The binder covers a surface of a DUF721 domain-containing protein from Pseudomonadota that takes in the short helices near the N-terminus, neighbouring strands and the C-terminal tail. Lysines and an arginine are scattered among its hydrophobic side chains. The binder itself is a helical minibinder of 79 residues.

Target sequence: MKKISDFIPDKVIKKKERIDTLNSLLKSNIENEVINKINVINFSESIITIECNDSSVASIIKFEREKYLQIFKDFGMYSIQDLNVKLKLPRQPE

Starting binder: SPESFEDVYEEVLEVFIELLKEYNEESKEEFIKFAEKVLERVKDDEELREMMEEAIDEFETIFDLMIEEMAEEAAELNQ

A model of the two together, with the target as the first chain:
Amino acid sequence: MKKISDFIPDKVIKKKERIDTLNSLLKSNIENEVINKINVINFSESIITIECNDSSVASIIKFEREKYLQIFKDFGMYSIQDLNVKLKLPRQPE
Amino acid sequence: SPESFEDVYEEVLEVFIELLKEYNEESKEEFIKFAEKVLERVKDDEELREMMEEAIDEFETIFDLMIEEMAEEAAELNQ
Repeated sequence: MKKISDFIPDKVIKKKERIDTLNSLLKSNIENEVINKINVINFSESIITIECNDSSVASIIKFEREKYLQIFKDFGMYSIQDLNVKLKLPRQPE
Repeated sequence: SPESFEDVYEEVLEVFIELLKEYNEESKEEFIKFAEKVLERVKDDEELREMMEEAIDEFETIFDLMIEEMAEEAAELNQ
């Protein structure tokens, strides 16, 4: 059985694992109605990128950016200064 | 549906690996188009569709990270 890690550099796999950890952190700290609409997709030393599939939720996250920044800082990301919120429409099931 | 998650996942993974060799937005778009056809094929099996949507989101994120990593490596070599 093929593993995706056999075809991806360790650096990318480790970054993906870090992203998964950030998503788990959000699930533990944020209301279900918001968390079901968002996903961390990337990060740098200073910015976390969050993808959102609902424009109202995206506006809420931007309005509450200090709350989200504090969650990541409490986890140990002391250099994070901002969130990059990207809107992406959901895939159509039809 | 007669399809299992493991069979559909492996099918998508094989296409992902092939398209990932090109580390670019065009190949990512081709992957997404393929993935959407798979999701349409399994749409009547809600549990399978939900599991595959999650897997495809994971693959898409990895694709973006690969494109980014290759661009960073290229920039470092030109410095």

All structures and binding changes here are computed predictions, not laboratory observations. Each variant is built on the best design so far, the incumbent, and compared with it. Substitutions are always in the binder.

What happens with E40Q, K43R, L65R and E69F? E40 and K43 graze the target's tail. On the third helix, L65 rests against target V12, K15, K16 and I19, while E69 touches target V12 and forms a salt bridge with K11. The variant ranks far lower, with no reliable placement on the target. Arginine among lysines and hydrophobic groups is a plausible culprit, though no substitution is tested alone.

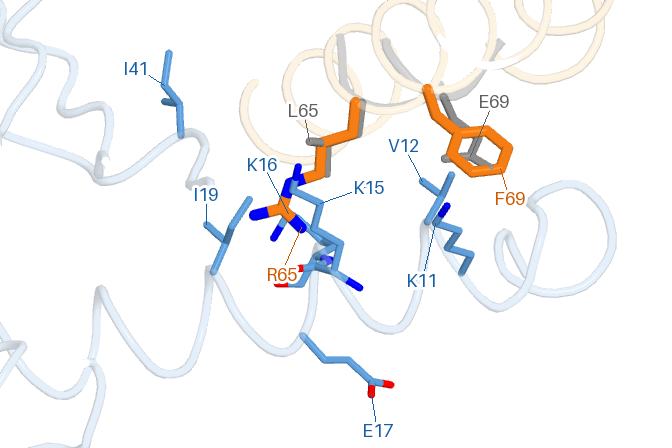
L65R and E69F, overlaid on the earlier pose near target K11, V12, K15, K16 and I19, with old side chains gray, new ones orange and target residues blue. Here and below, any dashes link polar atoms that lie close in one sampled model; only those that persist from model to model count as bonds in the text.

How do I17V and F59L fare, where I17 touches target F7 and F59 touches target I4? The ranking is about level, so the incumbent stays. V17 still reaches F7 and L59 only brushes I4, suggesting that both positions tolerate smaller hydrophobic residues.

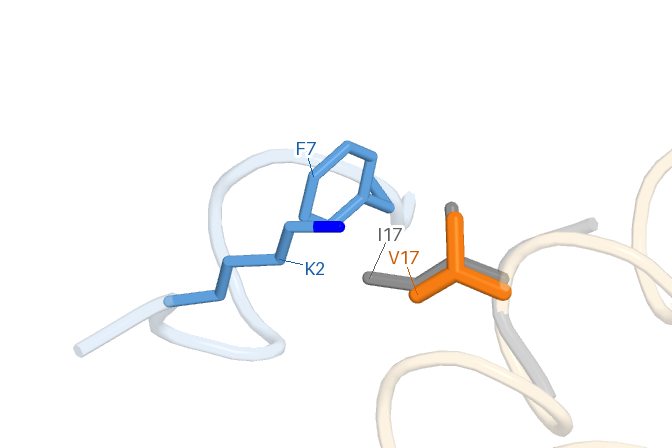
I17V beside target K2 and F7.

What about E14K with E68L? E14 skims target K2, while E68 makes a salt bridge with target K15 and a hydrogen bond to N42. This is a much poorer predicted binder. K14 has no lasting contact, L68 merely leans on N42, and the binder shifts, losing the bridge from its E60 to target K88. Other binder glutamates pair with K15 and K11, but apparently cannot make up for the loss.

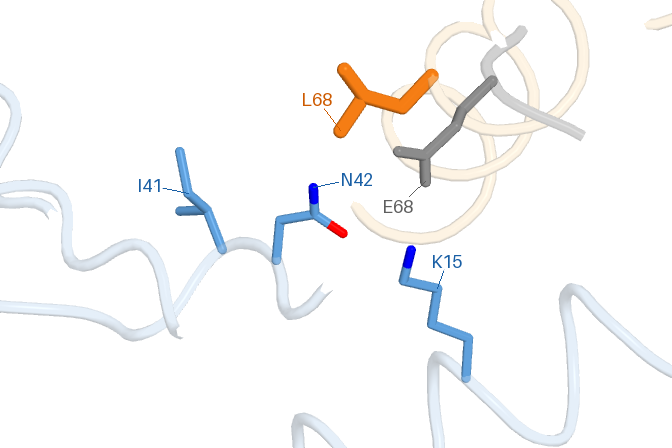
E68L with target K15, I41 and N42.

Where do E40L, L65E, E68V and E72W lead? E40 and E72 lightly touch the target's tail and K11, respectively. L65 fills the patch between target V12 and I19, and E68 holds K15 and N42. The result ranks far worse, and no dependable pose emerges. Putting a charge on the hydrophobic patch while removing one from its polar rim probably suits neither site.

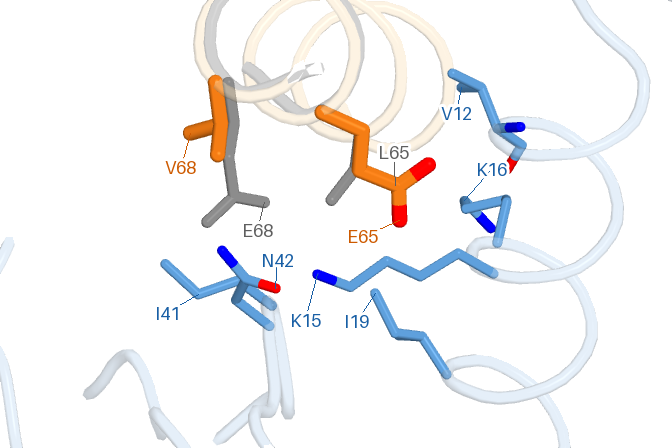
L65E and E68V, overlaid on the earlier pose near target V12, K15, K16, I19 and N42.

What is the effect of D57W, L65W and E68Y? D57 pairs with target R91, L65 occupies the same patch, and E68 pairs with target K15. The variant ranks much lower. W65 keeps leucine's partners and adds a hydrogen bond to the target's I41 backbone, but W57 turns to target E51, Y68 only grazes target S44 and E45, and binder E60 lets go of K88. The lost salt bridges likely outweigh anything the rings add.

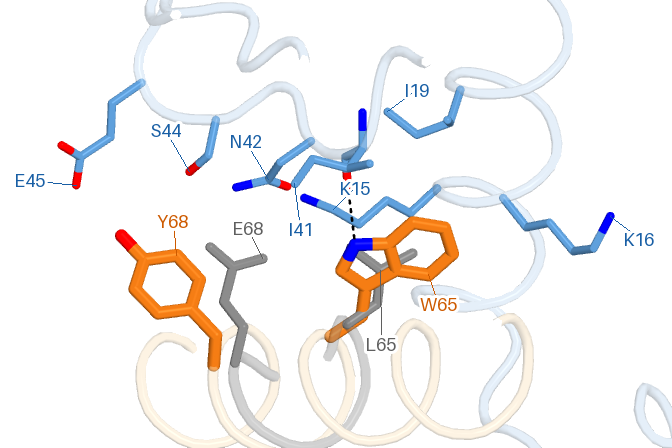
L65W and E68Y among target K15, K16, I19, I41, N42, S44 and E45.

How does the binder respond to L20P, I56V, E60K and E68P? L20 touches target I8, I56 brushes R91, E60 bridges to K88 and R91, and E68 engages K15 and N42. It ranks far worse and adopts a different pose, with P20 by target N42, P68 against I41, and V56 and K60 out of steady contact. Prolines tend to disrupt helices, and a lysine at 60 would repel the glutamate's former partners, so there are several possible causes.

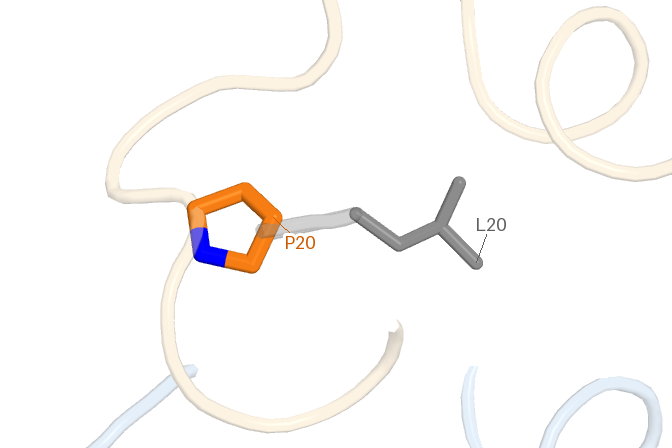
L20P, with the old binder overlaid on the new pose and no target residue near enough to draw.

What comes of R49W and I62L? R49 has no stable contact, and I62 lies against target I8 and K16. The pair ranks higher and becomes the incumbent. L62 keeps the same partners, W49 lies against target R91 and P93, and binder E53 gains a bridge to R91, though some contacts near the target's N-terminus are lost. A flat ring suits proline and arginine surfaces, which may explain the gain, but the two substitutions are not separated.

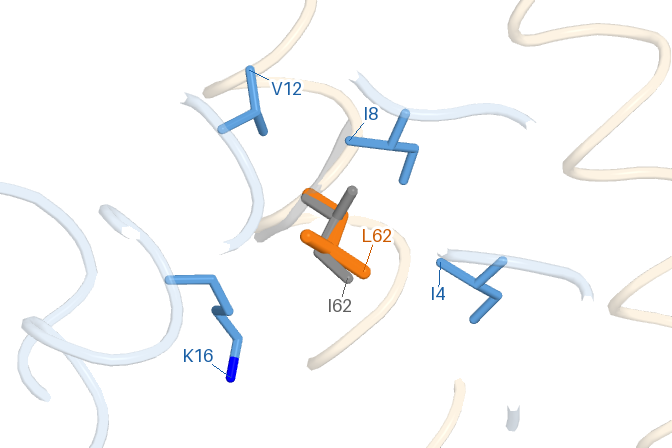
I62L with target I4, I8, V12 and K16.

And I17M with L62R, where I17 meets target F7 and L62 meets target I8 and K16? The ranking falls steeply, and the model cannot place the binder with confidence. Methionine is a mild change, so suspicion falls on the arginine, a positive charge between a hydrophobic residue and a lysine.

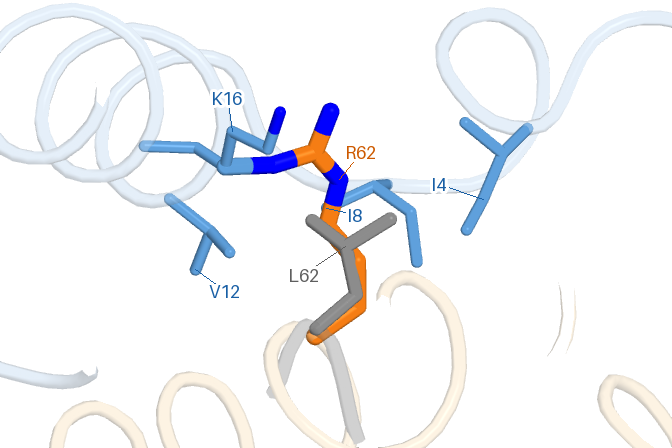
L62R with target I4, I8, V12 and K16.

What do E14K, E40G, E60F and L65F do together? E14 has no steady partner, E40 grazes target E94, E60 bridges to K88 and R91, and L65 touches K15, K16 and I19. They make a far poorer predicted binder. F65 retains its neighbours, but positions 14, 40 and 60 hold nothing, and in the shifted pose binder W49, E53 and D57 all release R91. E60 may help anchor that whole cluster.

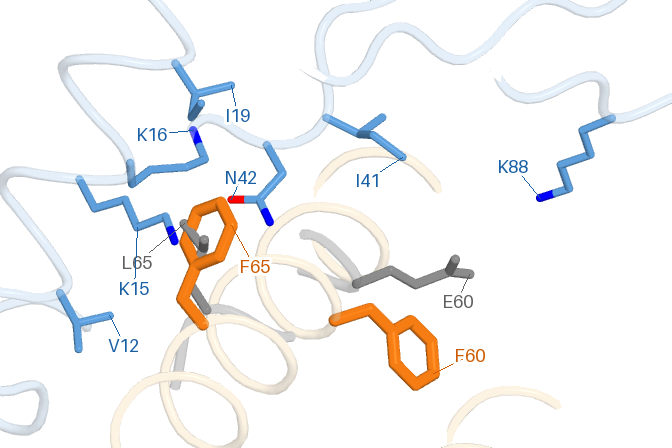
L65F and E60F with target K15, K16, I19, N42 and K88.

How do L65T and M70F compare with the incumbent? L65 sits against target K15, K16 and I19, and M70 just reaches target P9. The variant ranks much worse and finds no convincing pose. Threonine is short, polar and less comfortable in a helix, so it may leave the patch unfilled, although F70 could also contribute.

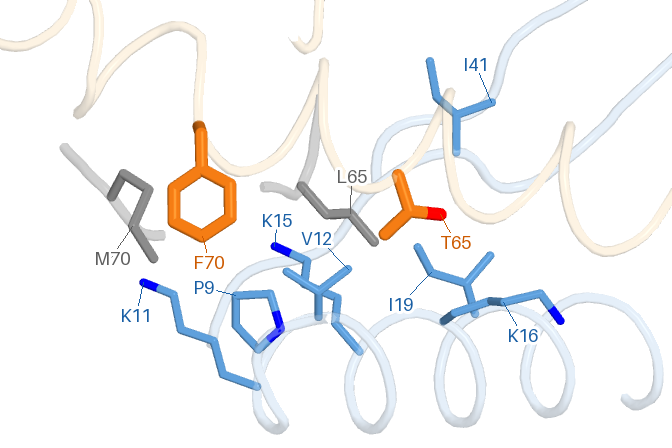
L65T and M70F near target P9, K11, V12, K15, K16 and I19.

What follows from L13A, W49F and F59M? L13 and F59 both touch target I4, and W49 covers target R91 and P93. The rank is essentially unchanged, and the incumbent is kept. A13 only skims I4, M59 holds it, and F49 retains just P93, while binder E53 loses its bridge. Binder F5 and E6 now reach target M1, and F16 reaches I4, perhaps offsetting the losses.

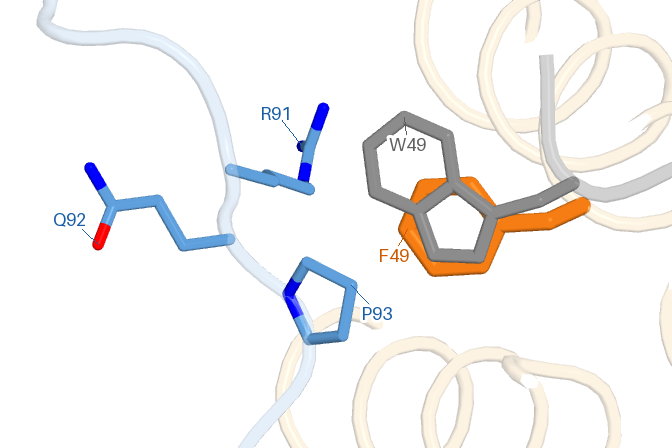
W49F beside target R91, Q92 and P93.

What about F16K and E58D? F16 touches target I8, and E58 pairs with target K16 while sitting near the like-charged D20. This variant ranks far lower. D58 keeps both relationships, the binder's new K16 lies against target I4, and binder L20 loses I8. The contacts explain little, though lysine is probably costly in such hydrophobic surroundings.

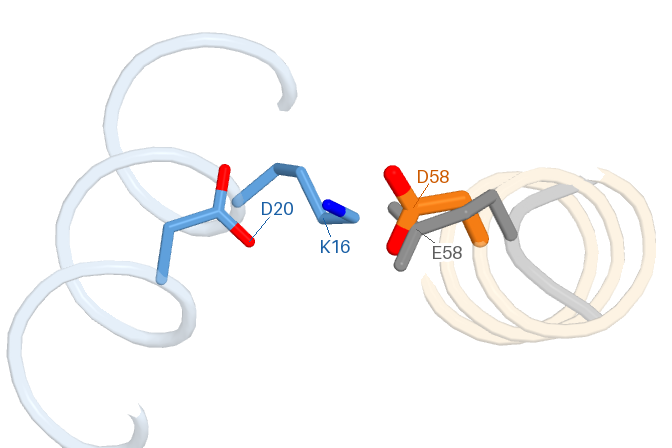
E58D with target K16 and D20.

Where do L13N, F16L, K43R and E53M leave the design? L13 touches target I4, F16 touches I8, K43 brushes E94, and E53 bridges to R91. It ranks much worse. N13 and L16 both meet I4, R43 grazes P93, and M53 touches R91 without a charge to pair with it. Contacts are gained elsewhere, so the drop has no obvious explanation, but a polar residue against I4 and the missing ring at 16 may contribute.

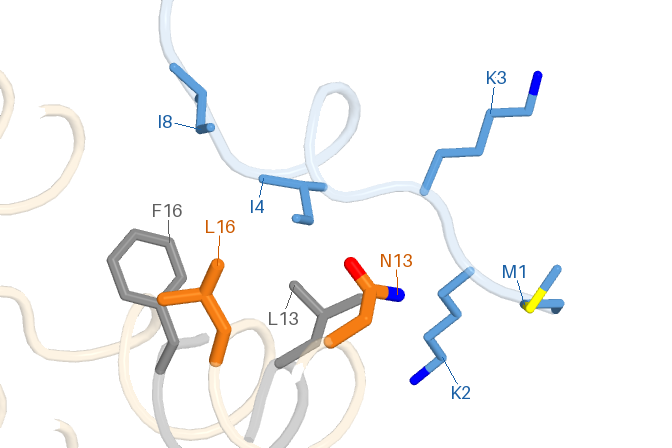
L13N and F16L near target M1, K2, I4 and I8.

How do L13A, E40N, E69Y and A74M perform? L13 touches target I4, E40 grazes E94, E69 touches V12 and bridges to K11, and A74 has no regular partner. The variant is a better predicted binder and takes over as incumbent. Y69 spreads across target P9, K11 and V12, N40 settles against E94, A13 barely reaches I4, and M74 stays clear. Binder I17 also gains I4, and M66 gains V12. Broader coverage by tyrosine and the removal of a negative charge near E94 are both plausible reasons.

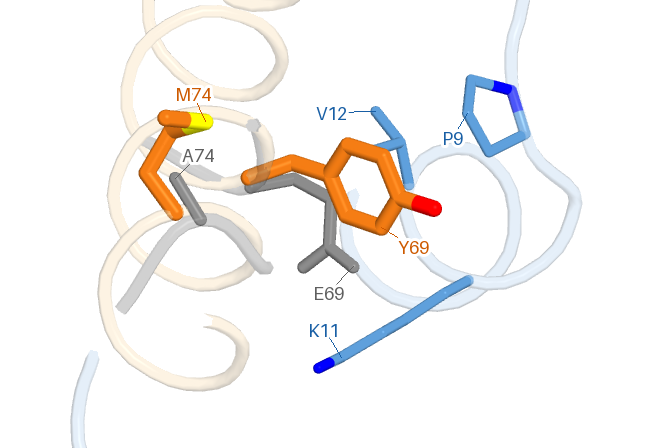
E69Y and A74M with target P9, K11 and V12.

What happens with L20V, T61I and L62Y? L20 touches target I8, T61 touches K16, and L62 touches both. The combination ranks better and is carried forward. V20 withdraws from the target, but I61 extends to target I41, and Y62 spans I4, I8, V12 and K16. Binder L65 also regains V12. The larger side chains seem to fill the hydrophobic centre more completely, though neither can be credited alone.

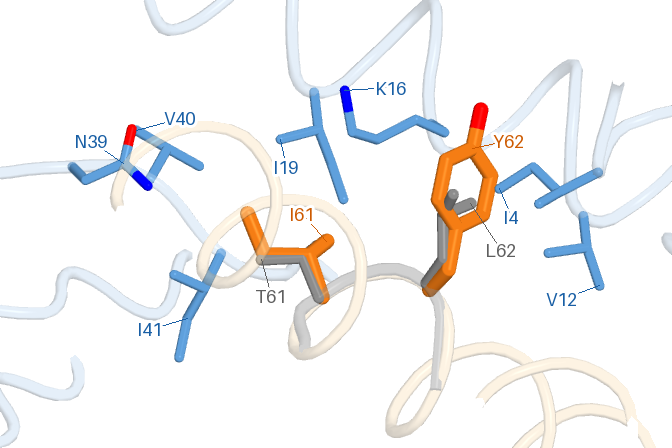
L62Y and T61I with target I4, V12, K16, I19 and I41.

What do D57E, L65K and E68D bring? D57 bridges to target K88 and R91, L65 covers V12, K15, K16 and I19, and E68 holds K15 and N42. The variant ranks far lower, without a trustworthy pose. The acidic swaps preserve charge but alter reach, while lysine at 65 likely sits badly among the target's lysines and hydrophobic residues.

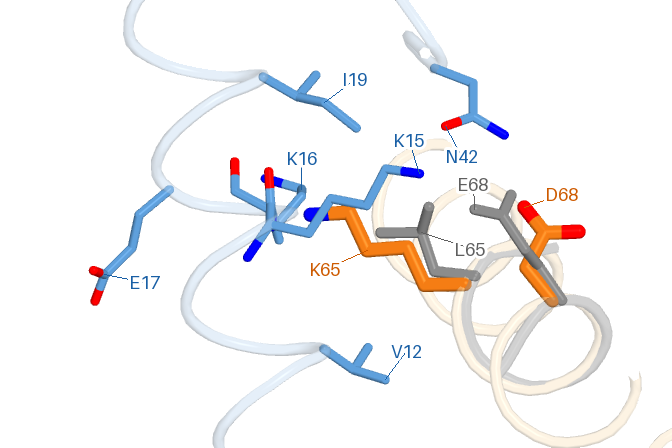
L65K and E68D, overlaid on the earlier pose near target V12, K15, K16, I19 and N42.

The best design overall carries L13A, L20V, E40N, R49W, T61I, I62Y, E69Y and A74M. It ranks far higher than the start, and its interface is predicted with confidence.

Final binder: SPESFEDVYEEVAEVFIELVKEYNEESKEEFIKFAEKVLNRVKDDEELWEMMEEAIDEFEIYFDLMIEYMAEEMAELNQ

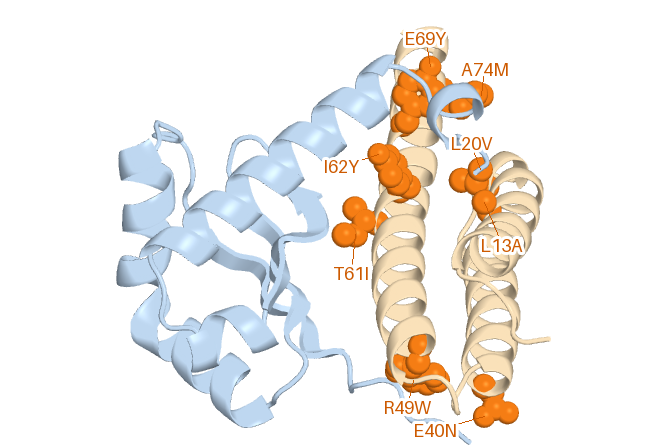
The whole final complex, with the target pale blue, the binder pale orange and side chains that differ from the start shown as orange spheres.

The predictions favor a hydrophobic stripe along the binder's third helix. I61, Y62, L65, M66 and Y69 cover the target from I4 to I19 and reach across to I41. Tyrosines fit at 62 and 69, but position 65 appears to want leucine: every variant replacing it ranks far lower, albeit always alongside other substitutions. Binder F16 and I17 cover target I4, F7 and I8, and an aromatic residue at 49 suits the tail around P93. Positions 13, 20 and 59 can accept smaller nonpolar side chains.

Around this centre, the predictions favor acidic residues facing the target's positive charges: binder E53, D57 and E60 toward R91 and K88, E58 toward K16, and E68 toward K15 and the polar N42. They argue against giving up E60 or E68, placing charges at binder positions 16, 62 or 65, and putting prolines in the binding helices.